Researcher: A binder at this site has to cover exposed aromatic and aliphatic side chains while satisfying the polar groups between them. The target is a cyclophilin-like domain-containing protein from Pseudomonadota, and the binder is a nanobody.

The target sequence, possibly a single domain, is MPIPIQITAGQTVLNAVLNDTTTARALAARLPMTVEGQRAEFDYCCIARTALETNPAELQDGWTNGDLLYGGGWFAILFAGQEQSKSYRDQMIVGHLEKGELARVRALGANESFTLSLR

The starting nanobody is QVQLVESGGRLVQTGGSLRLSCAASGDTSSISIMGWFRQAPGKEREFVAAIMWSLDSMYYADSVAGRFTISRDNAKNTVALQMNSLKPEDTAIYYCAAHSPNSPPGRFRYWGQGTQVTVSS

Here is the predicted structure of the unmutated complex.
């Protein structure tokens, strides 16, 4: 079952869903959570303070713009780069932004504090 | 191209203290985050601590918060990890890691070779 969440950055509230992976379920159990994101070329990359369990069978190569990632020490909001992404192996995609939210993420600033919460 | 070299890992007793150091060399001007990960035998590598340059902020895994302190010396491109109140479960290979805004998503781009920390009872 998808798990609806919100990602709040200042006054911007983004709707997203977590998927049914082992890692996404573990993440949902720890919400609400606040992470500090630095804007990079393809994502907001946020230090993930807690390792979450990962099922290797649920890893995927690459991403689609709008995907959420949790792994390797990161939580990331992936807003670009899907065309180049296939060479990035073994990504733990845990969710995706809802329609219309990608443009709102792309409009955010260089450093953002993101609070993830259940809806 | 960035190279990271850790030092300071050794055997210590439970309750003891240890200071790890990581020196960065090469093209270090693009580094935005430096930190520490660790890997115990049979376990996945896990986050320990990091410093984010732009925010001048420090982050700690829950398991080490209050016991470990990360610090930096900009003049030397060096980060240190002060580890106090050590426990046997802190036994691991400790890796220095660094990230730049142009790194691949979901990865620290640069890694050191690791330094072994062993905490005996």
């Amino acid at each position: 079952m998808p798990i609806p969440i919100q990602i709040t950055a200042g006054q911007t509230v983004l709707n997203a869903v977590l998927n049914d992976t082992t890692t996404a379920r573990a993440l949902a159990a720890r919400l609400p959570m606040t992470v500090e994101g630095q804007r990079a070329e393809f994502d907001y990359c946020c230090i993930a303070r807690t390792a979450l369990e990962t099922n290797p069978a649920e890893l995927q190569d690459g991403w689609t713009n709008g995907d959420l990632l949790y792994g390797g020490g990161w939580f990331a909001i992936l807003f670009a780069g899907q065309e180049q992404s296939k060479s990035y192996r073994d990504q733990m995609i845990v969710g995706h932004l809802e329609k219309g939210e990608l443009a709102r993420v792309r409009a955010l600033g260089a450093n953002e504090s993101f609070t993830l919460s259940l809806r | 191209q960035v190279q990271l070299v850790e030092s300071g890992g050794r055997l210590v007793q439970t309750g003891g203290s240890l200071r790890l150091s990581c020196a960065a060399s090469g093209d270090t001007s693009s580094i935005s985050i430096m930190g520490w990960f660790r890997q115990a035998p049979g376990k996945e590598r896990e986050f320990v601590a990091a410093i984010m340059w732009s925010l001048d902020s420090m982050y700690y895994a829950d398991s080490v918060a209050g016991r470990f302190t990360i610090s930096r010396d900009n003049a030397k491109n060096t980060v240190a990890l002060q580890m106090n109140s050590l426990k046997p479960e802190d036994t691991a290979i400790y890796y220095c890691a660094a990230h730049s805004p142009n790194s691949p998503p979901g990865r620290f781009r640069y890694w050191g070779q690791g330094t072994q920390v062993t905490v005996s009872s």

Numbering is sequential along each chain, with no antibody scheme. How are changes judged?

Modeller: Structures and outcomes alike are computed predictions, with nothing measured at the bench. Each variant is built on the current lead and compared with it.

Researcher: What do I33V in CDR1 and Y59F in CDR2 do?

Modeller: The variant scores level with the start, which stays the current lead. Valine only grazes target I47 and W74, where isoleucine packs. F59 keeps tyrosine's contacts with target E36 and I47 and adds R49, so the hydroxyl seems dispensable.

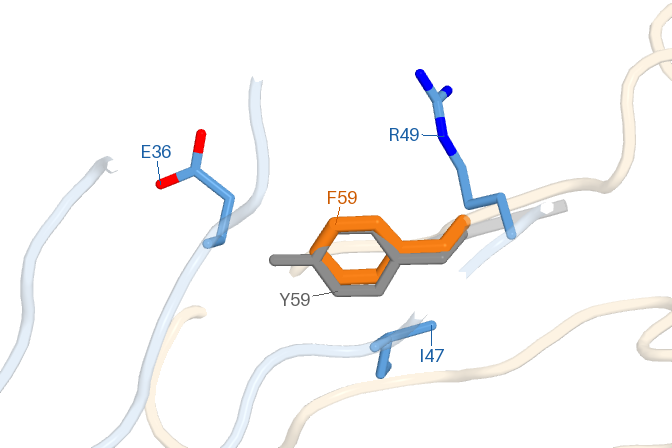
Y59F, with the old side chain gray, the new one orange, and target E36, I47 and R49 blue. In every panel, a dashed line is a polar contact in that particular model; the discussion ignores those that don't recur across predictions.

Researcher: And I33L with H99M in CDR3?

Modeller: That is less likely to bind, by the model. I33 originally rests against target I47 and W74, and H99 against target C45 and W74. The variant cannot be placed reliably, so its contacts offer no explanation.

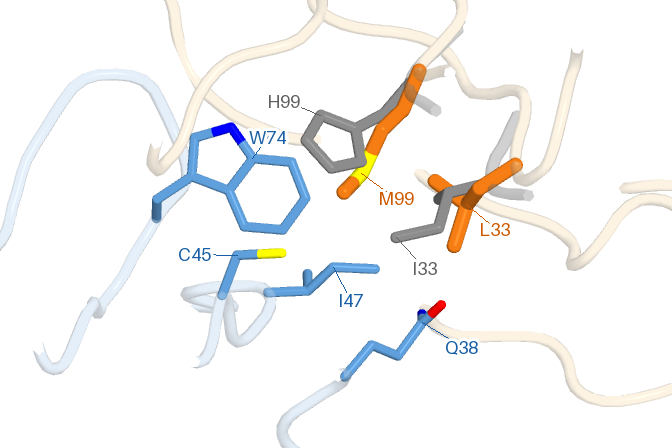
H99M and I33L with target Q38, C45, I47 and W74.

Researcher: What about P101R in CDR3?

Modeller: It scores below the start. Proline only brushes target A40 and E41, and the new pose is uncertain. Its ring may matter for loop shape.

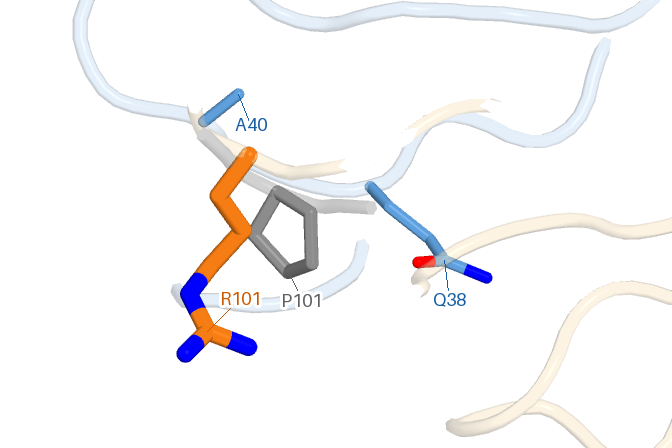
P101R with target Q38 and A40.

Researcher: S32P, in CDR1?

Modeller: The modelled interaction gets weaker. Serine hydrogen-bonds to target Q38. Proline has neither a hydroxyl nor a backbone NH, a plausible cause, though no dependable pose confirms it.

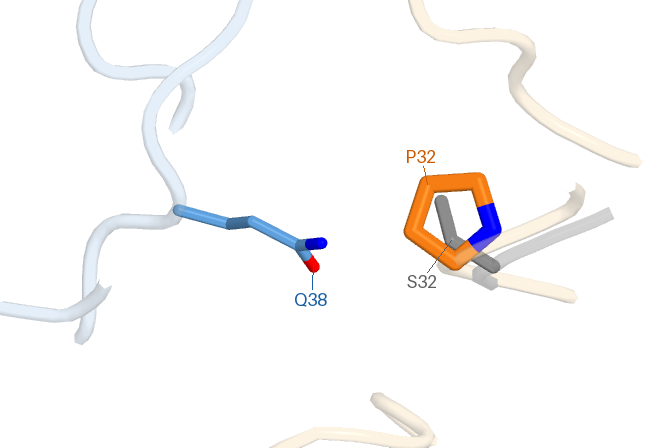
S32P with target Q38.

Researcher: How does I33V fare alone?

Modeller: About the same as the start, so it is not kept. Packing against target I47 and W74 fades to light contact with them and Q38, apparently at little cost.

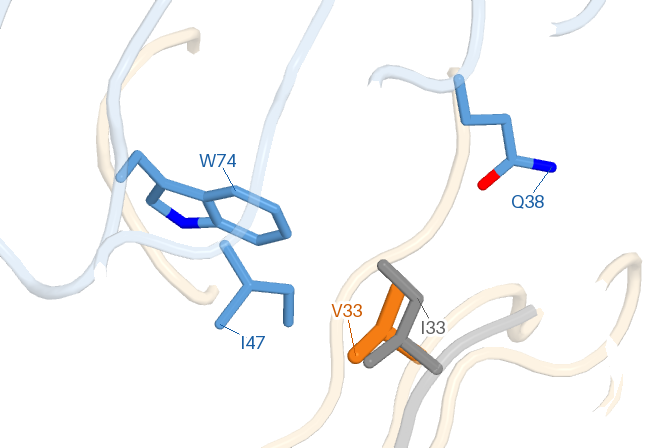
I33V with target Q38, I47 and W74.

Researcher: And Y59N with R107F in CDR3?

Modeller: The pair scores below the start. Y59 lies against target E36 and I47, while R107 hydrogen-bonds to target W74 through its own backbone and also bonds to target R89's backbone. With the new arrangement unresolved, neither change can be singled out.

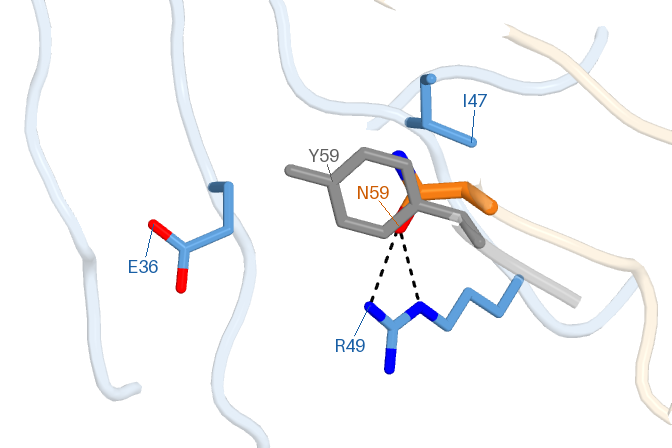
Y59N with target E36, I47 and R49.

Researcher: What does F108W do in CDR3?

Modeller: The modelled interaction gets stronger, and this becomes the current lead. Tryptophan keeps phenylalanine's packing against target W74 and adds a hydrogen bond to target G72's backbone. The indole probably suits this spot because it combines an aromatic face with a donor. Elsewhere, binder S54 gains a hydrogen bond to target N111, and binder P105's backbone one to target Q91.

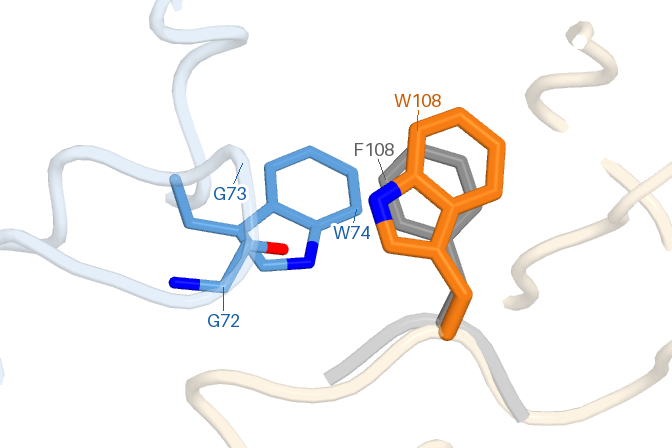
F108W with target G72, G73 and W74.

Researcher: Then N102H and G106Y, both in CDR3?

Modeller: By the model, that is less likely to bind. Position 102 skims target E41 either way. Where glycine makes only light contacts, Y106 packs against target Y88 and bonds through its backbone to W74. However, binder P105 and R107 lose their backbone bonds to target Q91 and W74, suggesting the loop shifts.

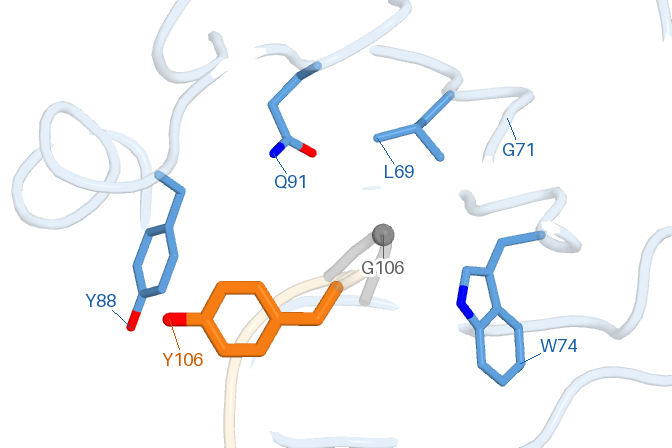
G106Y with target L69, G71, W74, Y88 and Q91.

Researcher: What about L55P in CDR2 with G106R?

Modeller: It scores far below the current lead. Position 55 keeps target N111 but loses E36. R106 gains a salt bridge to target D43 and packing against W63 and L78, yet binder P105 loses target L78 and Q91, and binder S54 loses target Q38. Arginine may crowd its neighbour, or proline may distort CDR2.

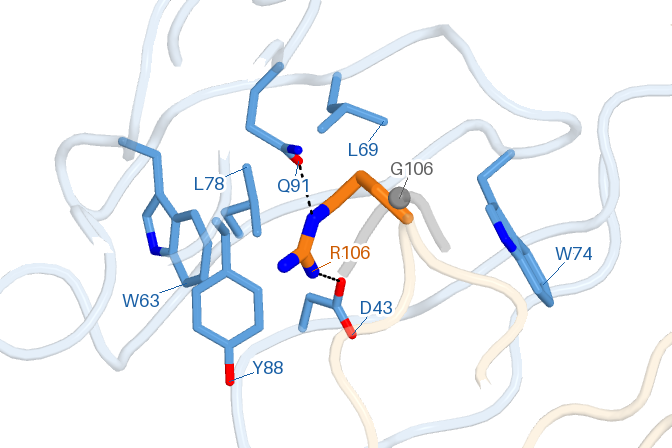
G106R with target residues including D43, W63 and L78.

Researcher: And I33L by itself?

Modeller: The modelled interaction weakens. Leucine keeps target W74 and adds I47, but binder S32 and S54 lose their hydrogen bonds to target Q38, and binder M52 leaves target I47. The different branching seems to gain local packing at its neighbours' expense.

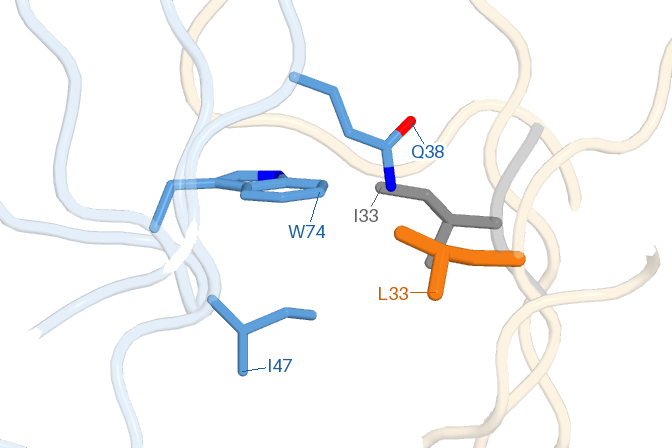
I33L with target Q38, I47 and W74.

Researcher: How about S32G with the reversal W108F?

Modeller: That scores below the current lead. Glycine still bonds to target Q38, through its backbone, though binder S54 no longer does. F108 contacts target C45 and W74 but lacks the bond to G72. This fits a preference for tryptophan, although S32G may contribute.

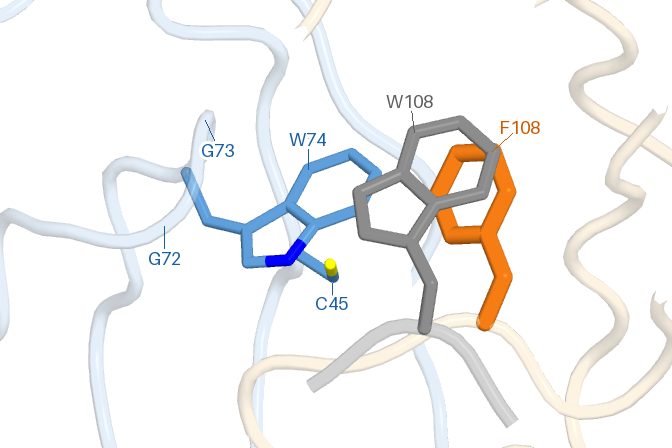
W108F with target C45, G72, G73 and W74.

Researcher: What happens with H99W and G106A?

Modeller: The variant is more likely to bind, by the model, so both changes join W108 in the current lead. Histidine packs against target W74, whereas W99 spans target Q38, A40, C45 and W74. A106 replaces glycine's glancing contacts with packing against target L69 and a bond from its own backbone to target D43. A broad ring and a small methyl plausibly each fill spare room, but their contributions cannot be separated.

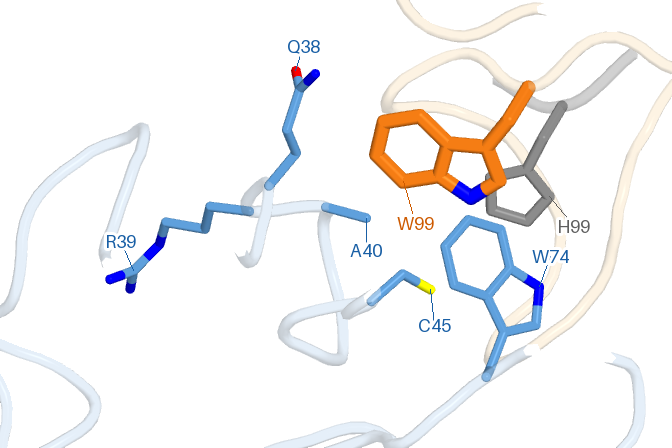
H99W with target Q38, R39, A40, C45 and W74.

Researcher: And W99Y?

Modeller: The modelled interaction gets much weaker. Tyrosine holds target C45 and W74 but loses Q38 and A40, and binder R107 loses a hydrogen bond to target Q91. A single ring appears too small to cover this patch.

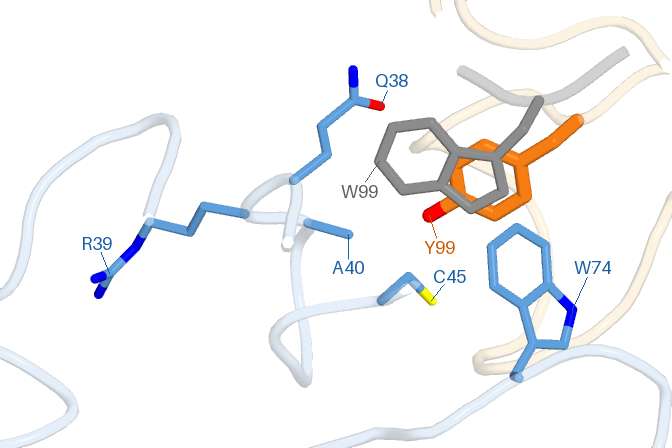
W99Y with target Q38, R39, A40, C45 and W74.

Researcher: What about S32K with P105Y in CDR3?

Modeller: The model makes that far less likely to bind. Lysine gives up serine's hydrogen bond to target Q38. Proline sits among target F42, W63 and Y88, while tyrosine keeps only Y88, adding a backbone bond to it. The compact proline ring may fit that aromatic cluster better, though either change could be responsible.

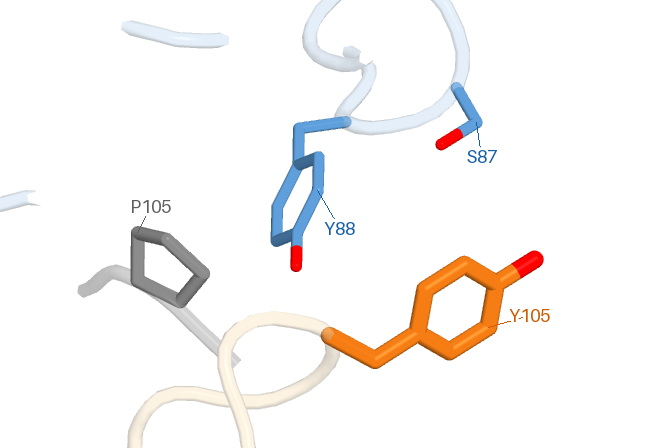
P105Y with target S87 and Y88, the old binder laid onto the new pose.

Researcher: How does R107S do?

Modeller: It scores about level, and the current lead stands. Arginine's bond to target Q91 gives way to a faint contact with W74, and binder W108 loses its bond to target G72. The contacts do not explain why these losses cost so little.

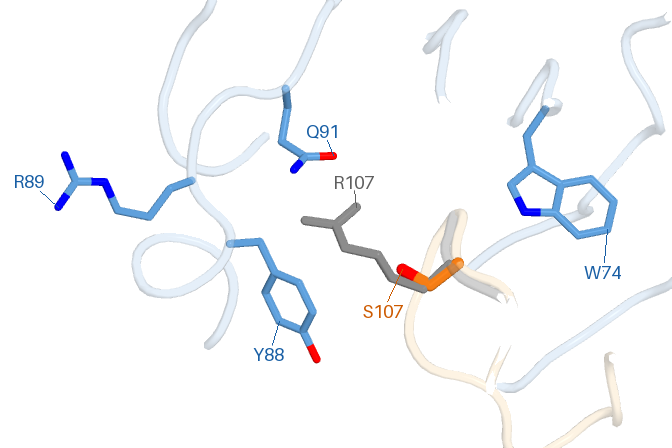
R107S with target W74, Y88, R89 and Q91.

Researcher: And P104K with A106T, both in CDR3?

Modeller: Together they score far below the current lead. P104's packing against target Y88 and A106's contacts with target D43 and L69 disappear, leaving both new residues just brushing target Y88. Binder W108 also loses its bond to target G72. Lost proline rigidity or threonine's branching could unseat the loop.

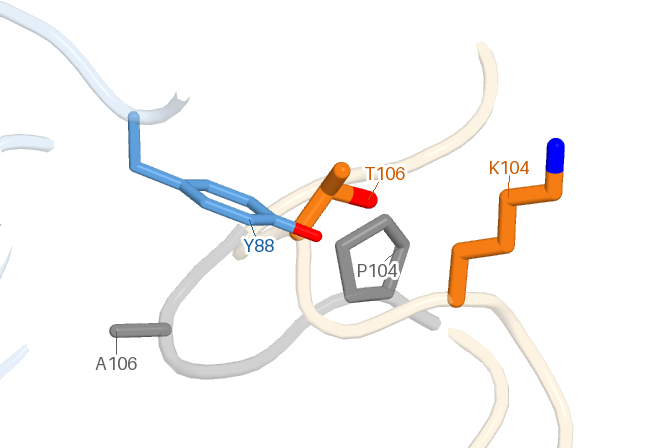
A106T and P104K with target Y88, the old binder laid onto the new pose.

Researcher: M52P, in CDR2?

Modeller: Binding is less likely, by the model. Methionine lies across target E36, Q38 and I47, while proline makes no lasting contact, probably for lack of reach. Binder S32 also loses its bond to target Q38.

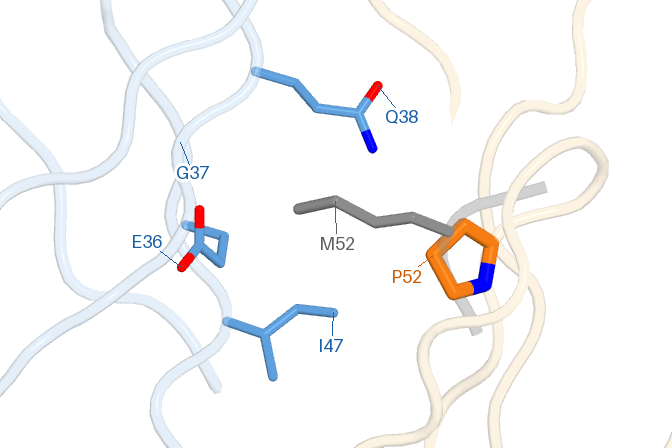
M52P with target E36, G37, Q38 and I47.

Researcher: What do Y59R and R107Q do together?

Modeller: The modelled interaction gets weaker. R59 keeps target I47 and turns packing against E36 into a salt bridge. Q107 loses the bond to target Q91 and only skims W74 and Y88. Binder S32 and M52 also lose their hold on target Q38, and binder W108 its bond to target G72.

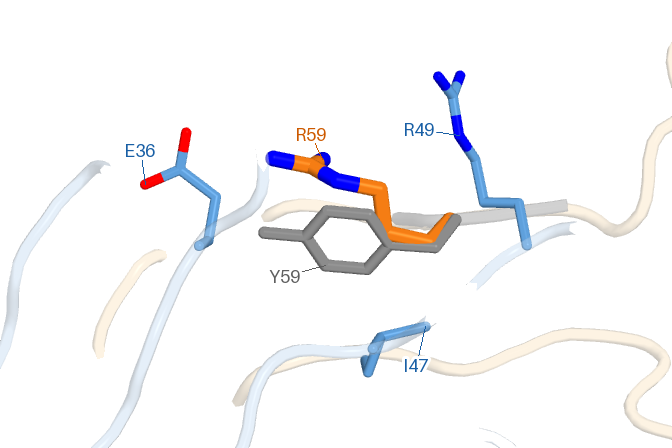
Y59R with target E36, I47 and R49.

Researcher: And R107Q alone?

Modeller: It scores above the current lead and is kept. Glutamine trades the hydrogen bond to target Q91 for packing against Y88, where a shorter, neutral side chain may settle more easily. This points to Y59R as the liability in the previous pair, despite its salt bridge.

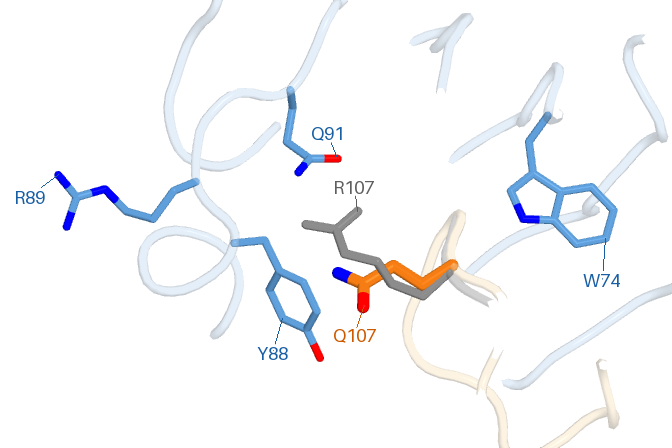
R107Q with target W74, Y88, R89 and Q91.

Researcher: Which design is best overall?

Modeller: The one carrying H99W, G106A, R107Q and F108W, all in CDR3. It scores far above the start, and its predicted interface is confident.

Its sequence is QVQLVESGGRLVQTGGSLRLSCAASGDTSSISIMGWFRQAPGKEREFVAAIMWSLDSMYYADSVAGRFTISRDNAKNTVALQMNSLKPEDTAIYYCAAWSPNSPPAQWRYWGQGTQVTVSS

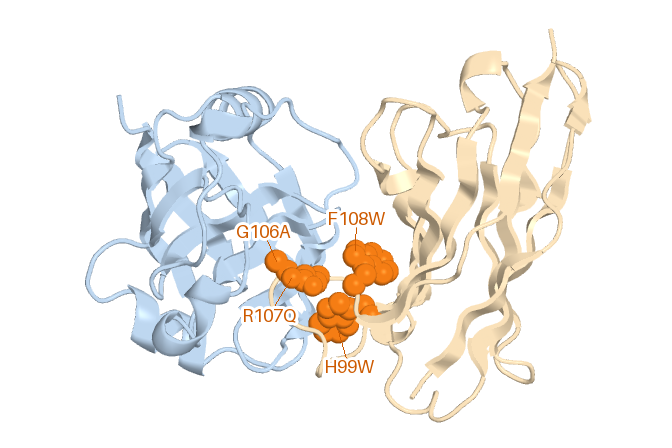
The final complex, target pale blue and binder pale orange, with side chains that differ from the start as orange spheres.

Researcher: So what does this target want from a binder?

Modeller: The predictions favor broad aromatics around target W74: binder W99 reaching across to target Q38 and A40, and binder W108 offering a hydrogen bond to target G72. Between them, they favor compact or neutral residues, with binder P104 and Q107 against target Y88, binder P105 among target F42, W63 and Y88, and binder A106 beside target D43 and L69.

Outside CDR3, they favor keeping the small polar S32 and S54 bonded to target Q38, and binder I33, F47, M52 and Y59 as hydrophobic cover for target I47. Framework D62 pairs with target R30 and R49, though no variant tests it.

On the binder, the predictions argue against proline at 32 or 52, leucine at 33, tyrosine at 99, and arginine at 59 or 101. Larger residues at 104 to 106 also look unfavorable, though that evidence comes only from paired changes. A new contact, even a salt bridge, is best weighed against what its neighbours lose.